The target was a ribonuclease P protein component from Chloroflexota.

Target sequence: MRRAQRLRHRQEFAAVYRRGRPYRSDLLALRALRTGHEPSRFGFAVRQALGNAVVRNRVKRRLREAVRSLPVAAGWDLVLNARAGAVEAEYHQLRAEVSKLMARAGVLEDGKGTAG

Starting nanobody, numbered sequentially along the chain: QVQLQESGGGLVQAGGSLRLSCAASERTDSLFFMGWFRQGPGKEREFAAAILWDVGYTYYADSVKGRFTISRDNDKNTVYLQMNSLKPDDTAVYYCAASSGHNVREVRGRGAYDYWGQGTQVTVSS

All structures and binding effects described here were predicted by computer rather than measured.

With L31I in place, predicted binding rose over the starting design, and this variant became the current lead. Leucine and isoleucine at this CDR1 position both only grazed the target's Arg95, while the binder's Ser30 stopped resting against target His92. The contacts did not explain the gain.

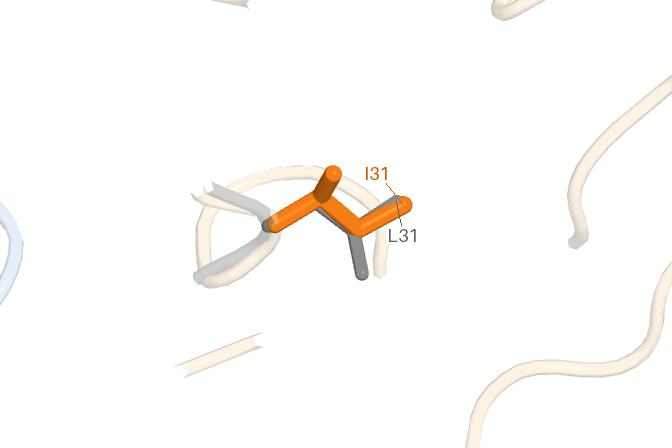
L31I, with no target residue near enough to draw; in close-ups the old side chain is gray, the new one orange and target residues blue. Dashes in these pictures mark polar contacts in a single prediction; a bond that most other predictions lack is treated as absent in the text.

F33A/N103G was predicted to be strongly affinity-reducing and was dropped. No reliable complex emerged. In CDR3, Asn103 had hydrogen-bonded to the backbone of target Arg68 and lain against Ser69, and glycine has no side chain for either job. Phe33 in CDR1 had made no steady target contact but may have supported the binder's loops, so either change could have been responsible.

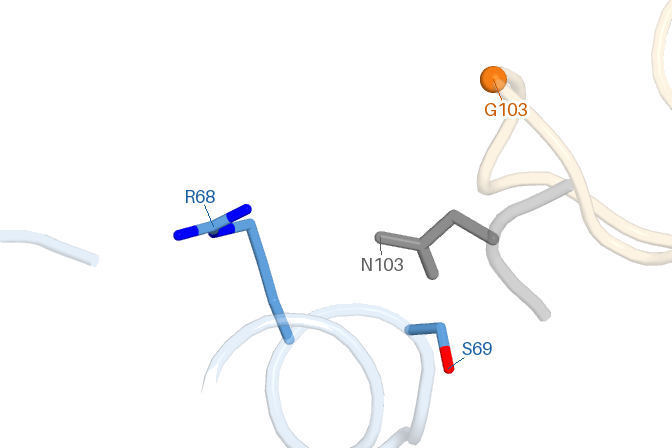
N103G, overlaid on the earlier complex, with target Arg68 and Ser69.

One would expect the V104E/R105G variant to bind more weakly than the current lead, which was retained. In CDR3, Val104 had formed a backbone-to-backbone hydrogen bond with target Ser69, Arg105 had bonded to the backbone of Leu70, and both had leaned on Pro71. In the variant the binder shifted: Glu104 met target Arg68, Gly105 only brushed Arg68 and Ser69, and Asn103 lost its contacts. New contacts with target Ala66, Leu70 and Arg95 apparently did not compensate.

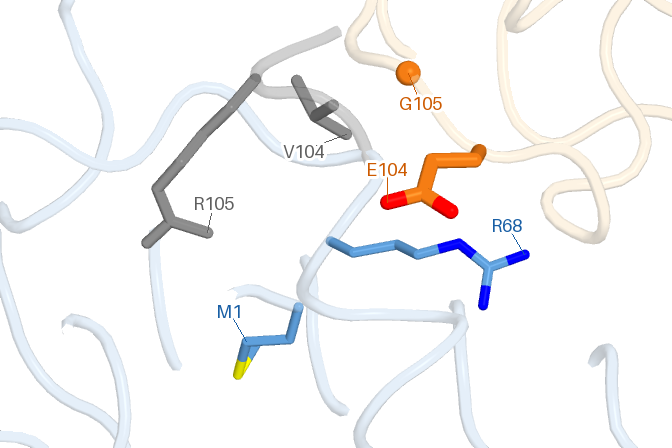
V104E/R105G, with the old binder overlaid on the new complex, near target Met1 and Arg68.

With F32L/T58S in place, modelled binding fell sharply, and neither change was kept. The ring of Phe32 in CDR1 had spanned target Ser69, Leu70 and Arg95, whereas the smaller leucine reached only Arg95. In CDR2, Ser58 made a backbone hydrogen bond with target Gly111, which threonine had merely skimmed. The lost aromatic coverage was the likelier cause, though it was not tested alone.

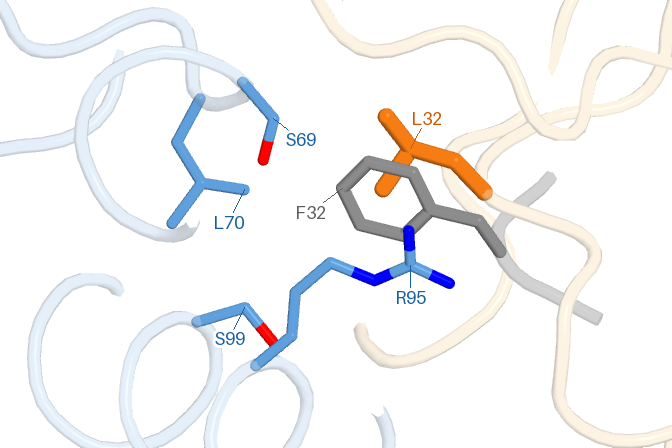
F32L with target Ser69, Leu70, Arg95 and Ser99.

The prediction for G101I was a steep loss of affinity, so glycine stayed. Gly101 in CDR3 had made only glancing contact with target Arg95, yet isoleucine here left the binder without a dependable placement. A branched side chain may not have fitted, or the loop may have needed backbone angles that glycine adopts most easily.

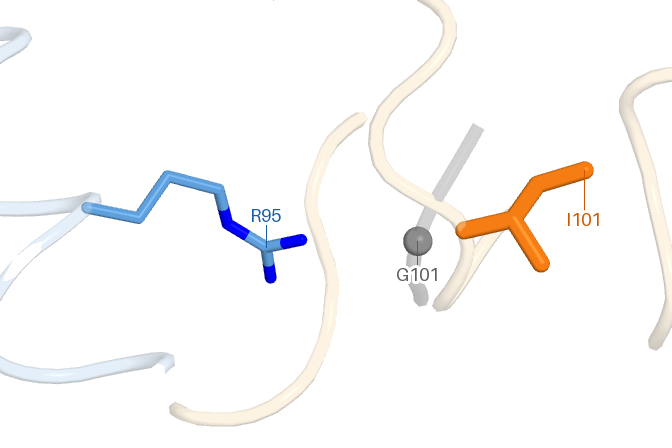
G101I, overlaid on the earlier complex, with target Arg95.

The I31D/N103H variant would be expected to bind far more weakly than the current lead, and it was set aside. Its position on the target was unresolved. Aspartate put a charge at a hydrophobic CDR1 position near target Arg95, while histidine put a ring where the compact amide of Asn103 had met target Arg68 and Ser69. Their effects could not be separated.

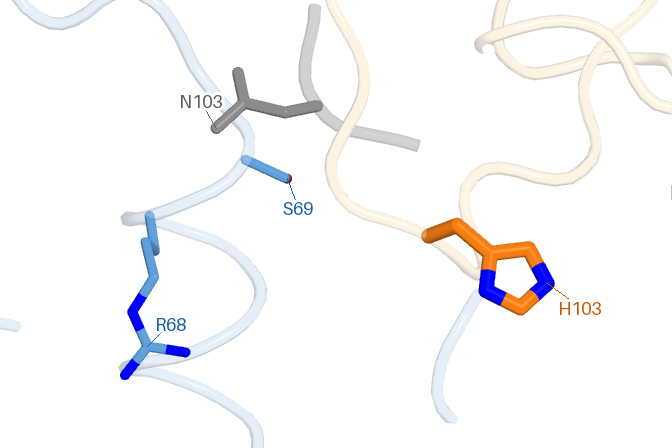
N103H, overlaid on the earlier complex, with target Arg68 and Ser69.

With R105Y/R108K in place, predicted binding dropped steeply, and the current lead stood. No trustworthy interface was obtained. Arg108 in CDR3 had only skirted target Thr114 and Ala115, and lysine preserved its charge. Suspicion therefore fell more on tyrosine, whose rigid ring is a poor substitute for the flexible arginine that had lain along target Pro71 and bonded to the Leu70 backbone.

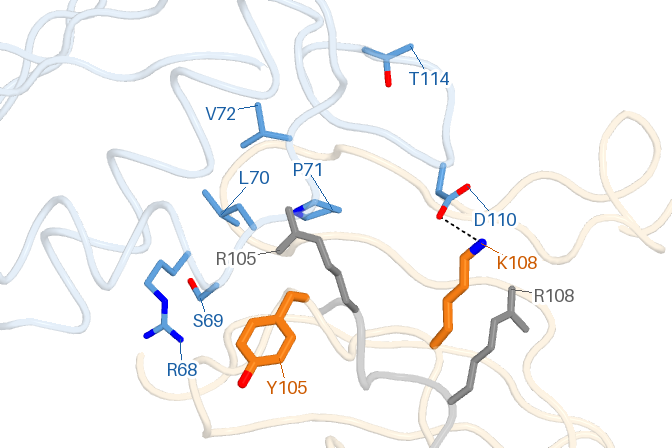
R105Y/R108K with target Arg68 through Val72, Asp110 and Thr114.

G101S/N103V was computed to be strongly affinity-reducing and was discarded. No binding mode could be assigned with confidence. Serine added a side chain at the binder's glycine near target Arg95, and valine removed the amide that had bonded to the target's Arg68 backbone. Either could have unsettled CDR3.

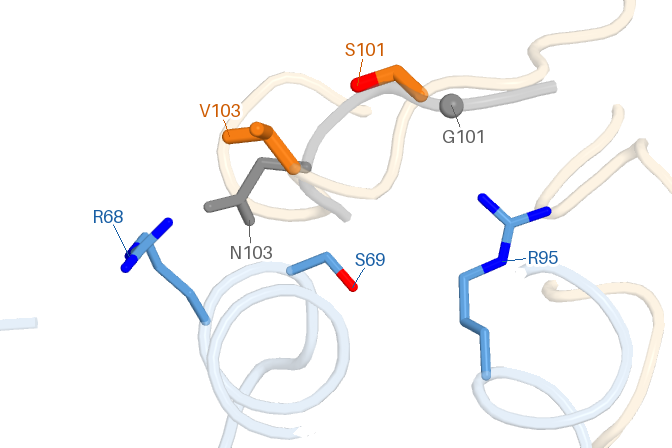
G101S/N103V, overlaid on the earlier complex, with target Arg68, Ser69 and Arg95.

One would expect much weaker binding from I31L/R105L than from the current lead, which again remained. The variant had no reliable placement. Because Leu31 simply restored the starting residue, which had supported a defined interface, the result pointed to Leu105. Leucine could offer a hydrophobic surface to target Pro71, but its side chain could not hydrogen-bond to the Leu70 backbone.

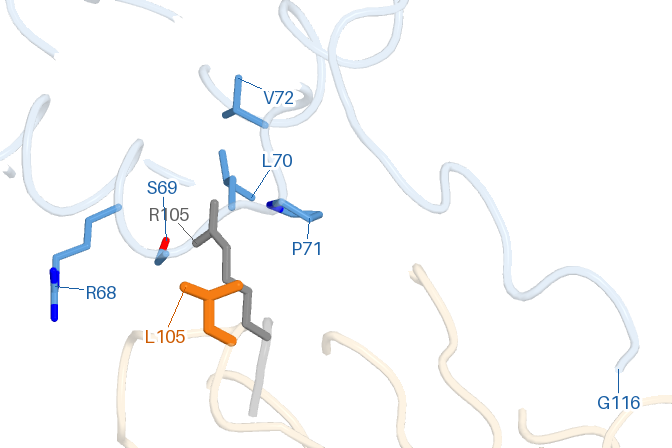
R105L with target Arg68 through Val72 and Gly116.

With Y57M/N103D in place, predicted binding rose, and both changes entered the current lead. Tyr57 in CDR2 had touched target Ala103, Leu108 and Asp110, while methionine settled against Leu108 alone, a reasonable partner for a flexible hydrophobic chain. Asp103 stayed against target Ser69 but lost the bond to the Arg68 backbone, as expected when a carboxylate replaces a hydrogen-donating amide. With contacts lost at both positions, the source of the gain was unclear.

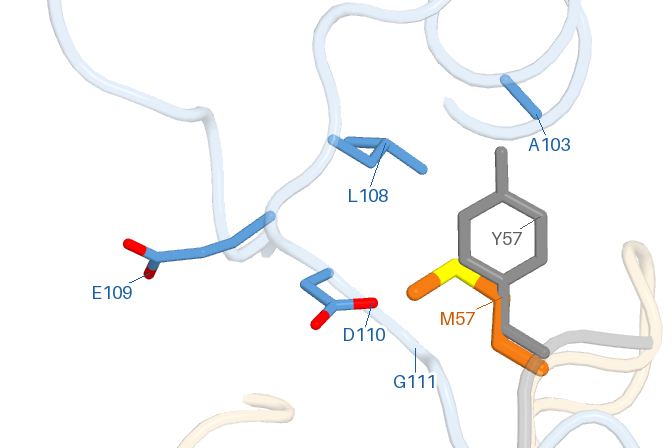
Y57M with target Ala103 and Leu108 through Gly111.

The forecast for V55A/Y59L was a large reduction in affinity, and the pair was not adopted. Val55 in CDR2 had nestled against Ser99, Lys100 and Ala103 on a target helix, but alanine reached only Ser99. Leu59 met target Gly111, whereas tyrosine had lightly touched Pro71. The binder's Asp54 gained contact with target Lys100, but its Arg105 let go of Leu70 and Pro71. Thinner helix packing and the loosened CDR3 may both have contributed.

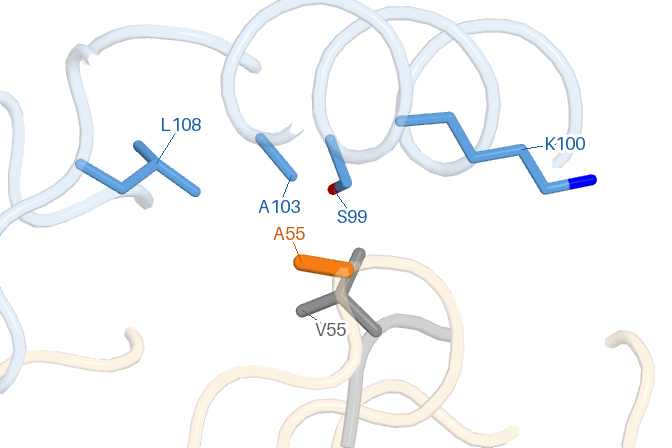
V55A with target Ser99, Lys100, Ala103 and Leu108.

The S100L/D103N variant would be expected to bind more tightly than the current lead, and it took over that role. Asn103 regained its hydrogen bond to the target's Arg68 backbone while staying against Ser69. Leu100 in CDR3 kept serine's bond to target Arg95, which used the binder's backbone and so could survive a side-chain swap. The binder's Asp29 also gained a hydrogen bond to target His92. The added bonds plausibly helped, but neither change could be credited alone.

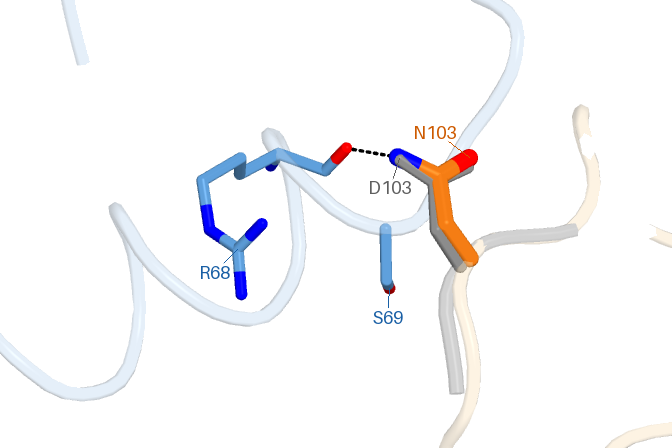
D103N with target Arg68 and Ser69.

With M57Y/R108F in place, modelled binding fell, so Met57 and Arg108 were retained. Tyrosine touched target Ala103 and Glu109 as well as methionine's partner, Leu108. Phe108 rested on target Ala115, where arginine had only brushed Thr114 and Gly116, and the binder's Tyr59 gained contact with Asp110. The extra contacts did not account for the decline, though it was consistent with a preference for methionine at position 57.

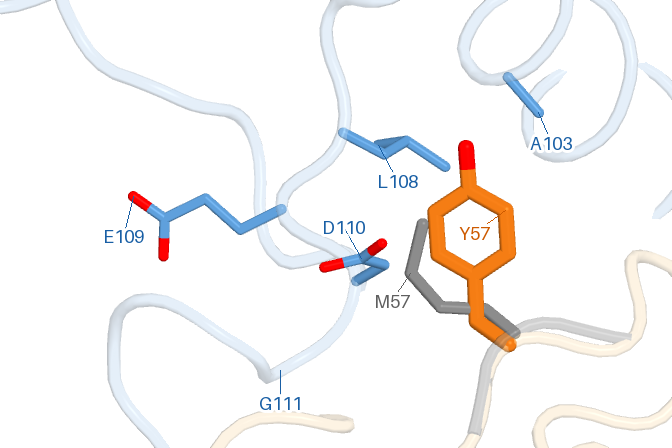
M57Y with target Ala103 and Leu108 through Gly111.

F32A/Y59R was predicted to be heavily affinity-reducing and was left behind. No credible complex formed in the model. Alanine removed the ring that had covered target Ser69, Leu70 and Arg95, echoing the earlier F32L variant, while arginine replaced the tyrosine resting on target Gly111. Both changes removed aromatic packing, and their shares in the loss were unknown.

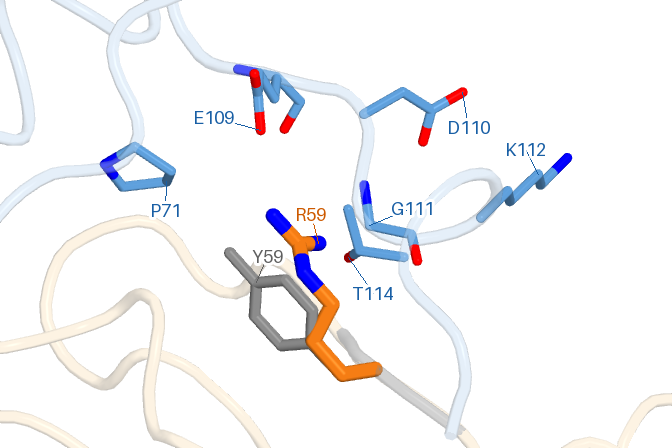
Y59R, overlaid on the earlier complex, with target Pro71, Glu109 through Lys112, and Thr114.

One would expect R105N to bind far more weakly than the current lead, so arginine was kept. Arg105 had by now bonded to the backbones of both target Arg68 and Leu70 while lying along Pro71. Asparagine only grazed Pro71. Since it too can donate hydrogen bonds, this single change suggested that arginine's reach mattered, and perhaps its charge.

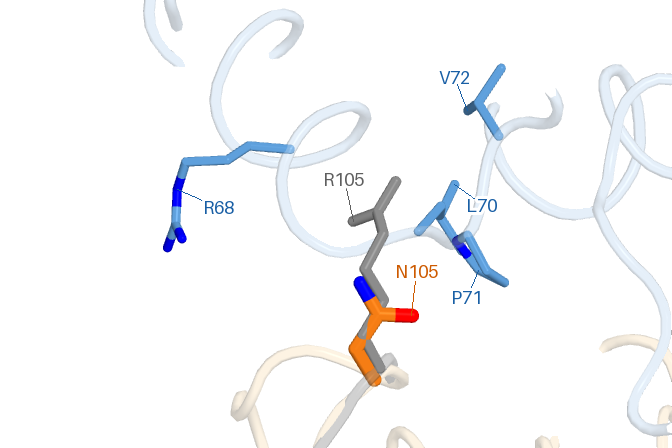
R105N with target Arg68, Leu70, Pro71 and Val72.

With V55Q/R105Y in place, predicted binding fell a long way, and the variant was rejected. Its placement was uncertain. Glutamine put a longer, polar chain where valine had fitted against target Ser99, Lys100 and Ala103, and tyrosine again displaced the arginine that bonded to the target's backbone. Either change may have been enough.

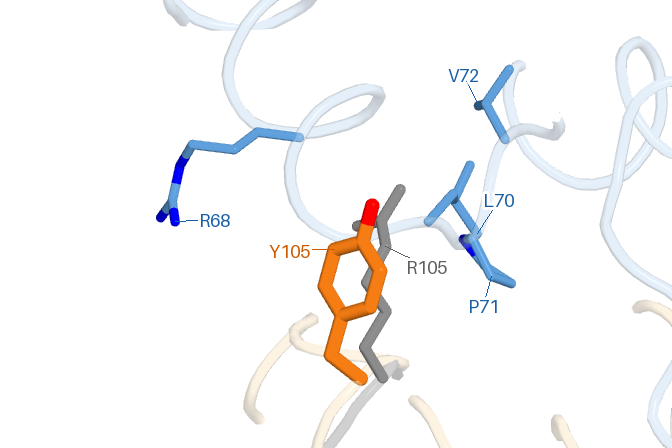
R105Y, overlaid on the earlier complex, with target Arg68, Leu70, Pro71 and Val72.

The best design overall carried L31I/Y57M/S100L and was predicted to bind far better than the start, with a confidently modelled interface.

Final sequence: QVQLQESGGGLVQAGGSLRLSCAASERTDSIFFMGWFRQGPGKEREFAAAILWDVGMTYYADSVKGRFTISRDNDKNTVYLQMNSLKPDDTAVYYCAASLGHNVREVRGRGAYDYWGQGTQVTVSS

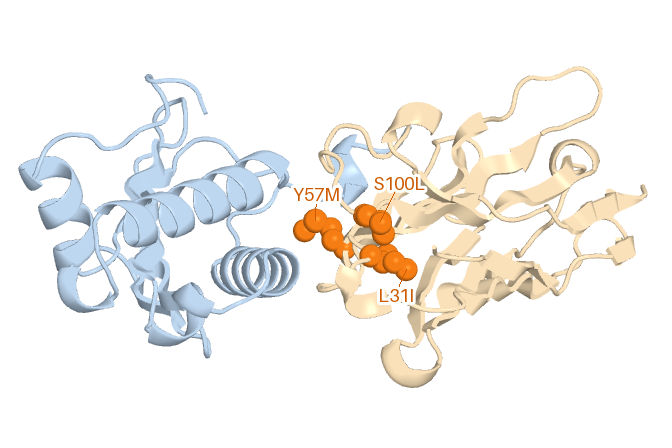
The whole final complex, with the target pale blue, the binder pale orange and side chains that differ from the start as orange spheres.

The predictions favored a CDR3 that gripped the target's backbone from Arg68 to Leu70 and packed against Pro71, using an amide at binder position 103, valine at 104 and, most clearly, the long arginine at 105. Aspartate at 103 was tolerated in one improved variant. Along the target's helices, they favored an aromatic Phe32 across Ser69, Leu70 and Arg95, and a compact hydrophobic Val55 against Ser99, Lys100 and Ala103, although both were tested only in paired changes. The binder's Ser30 and Leu100 added backbone bonds to target Arg95, while its Asp29, Asp54, Met57 and Tyr59 met target His92, Ala96, Leu108 and Gly111, respectively. Isoleucine was preferred to leucine at binder position 31. The predictions argued against replacing Arg105, adding bulk at Gly101 and, less firmly, shrinking Phe32 or Val55.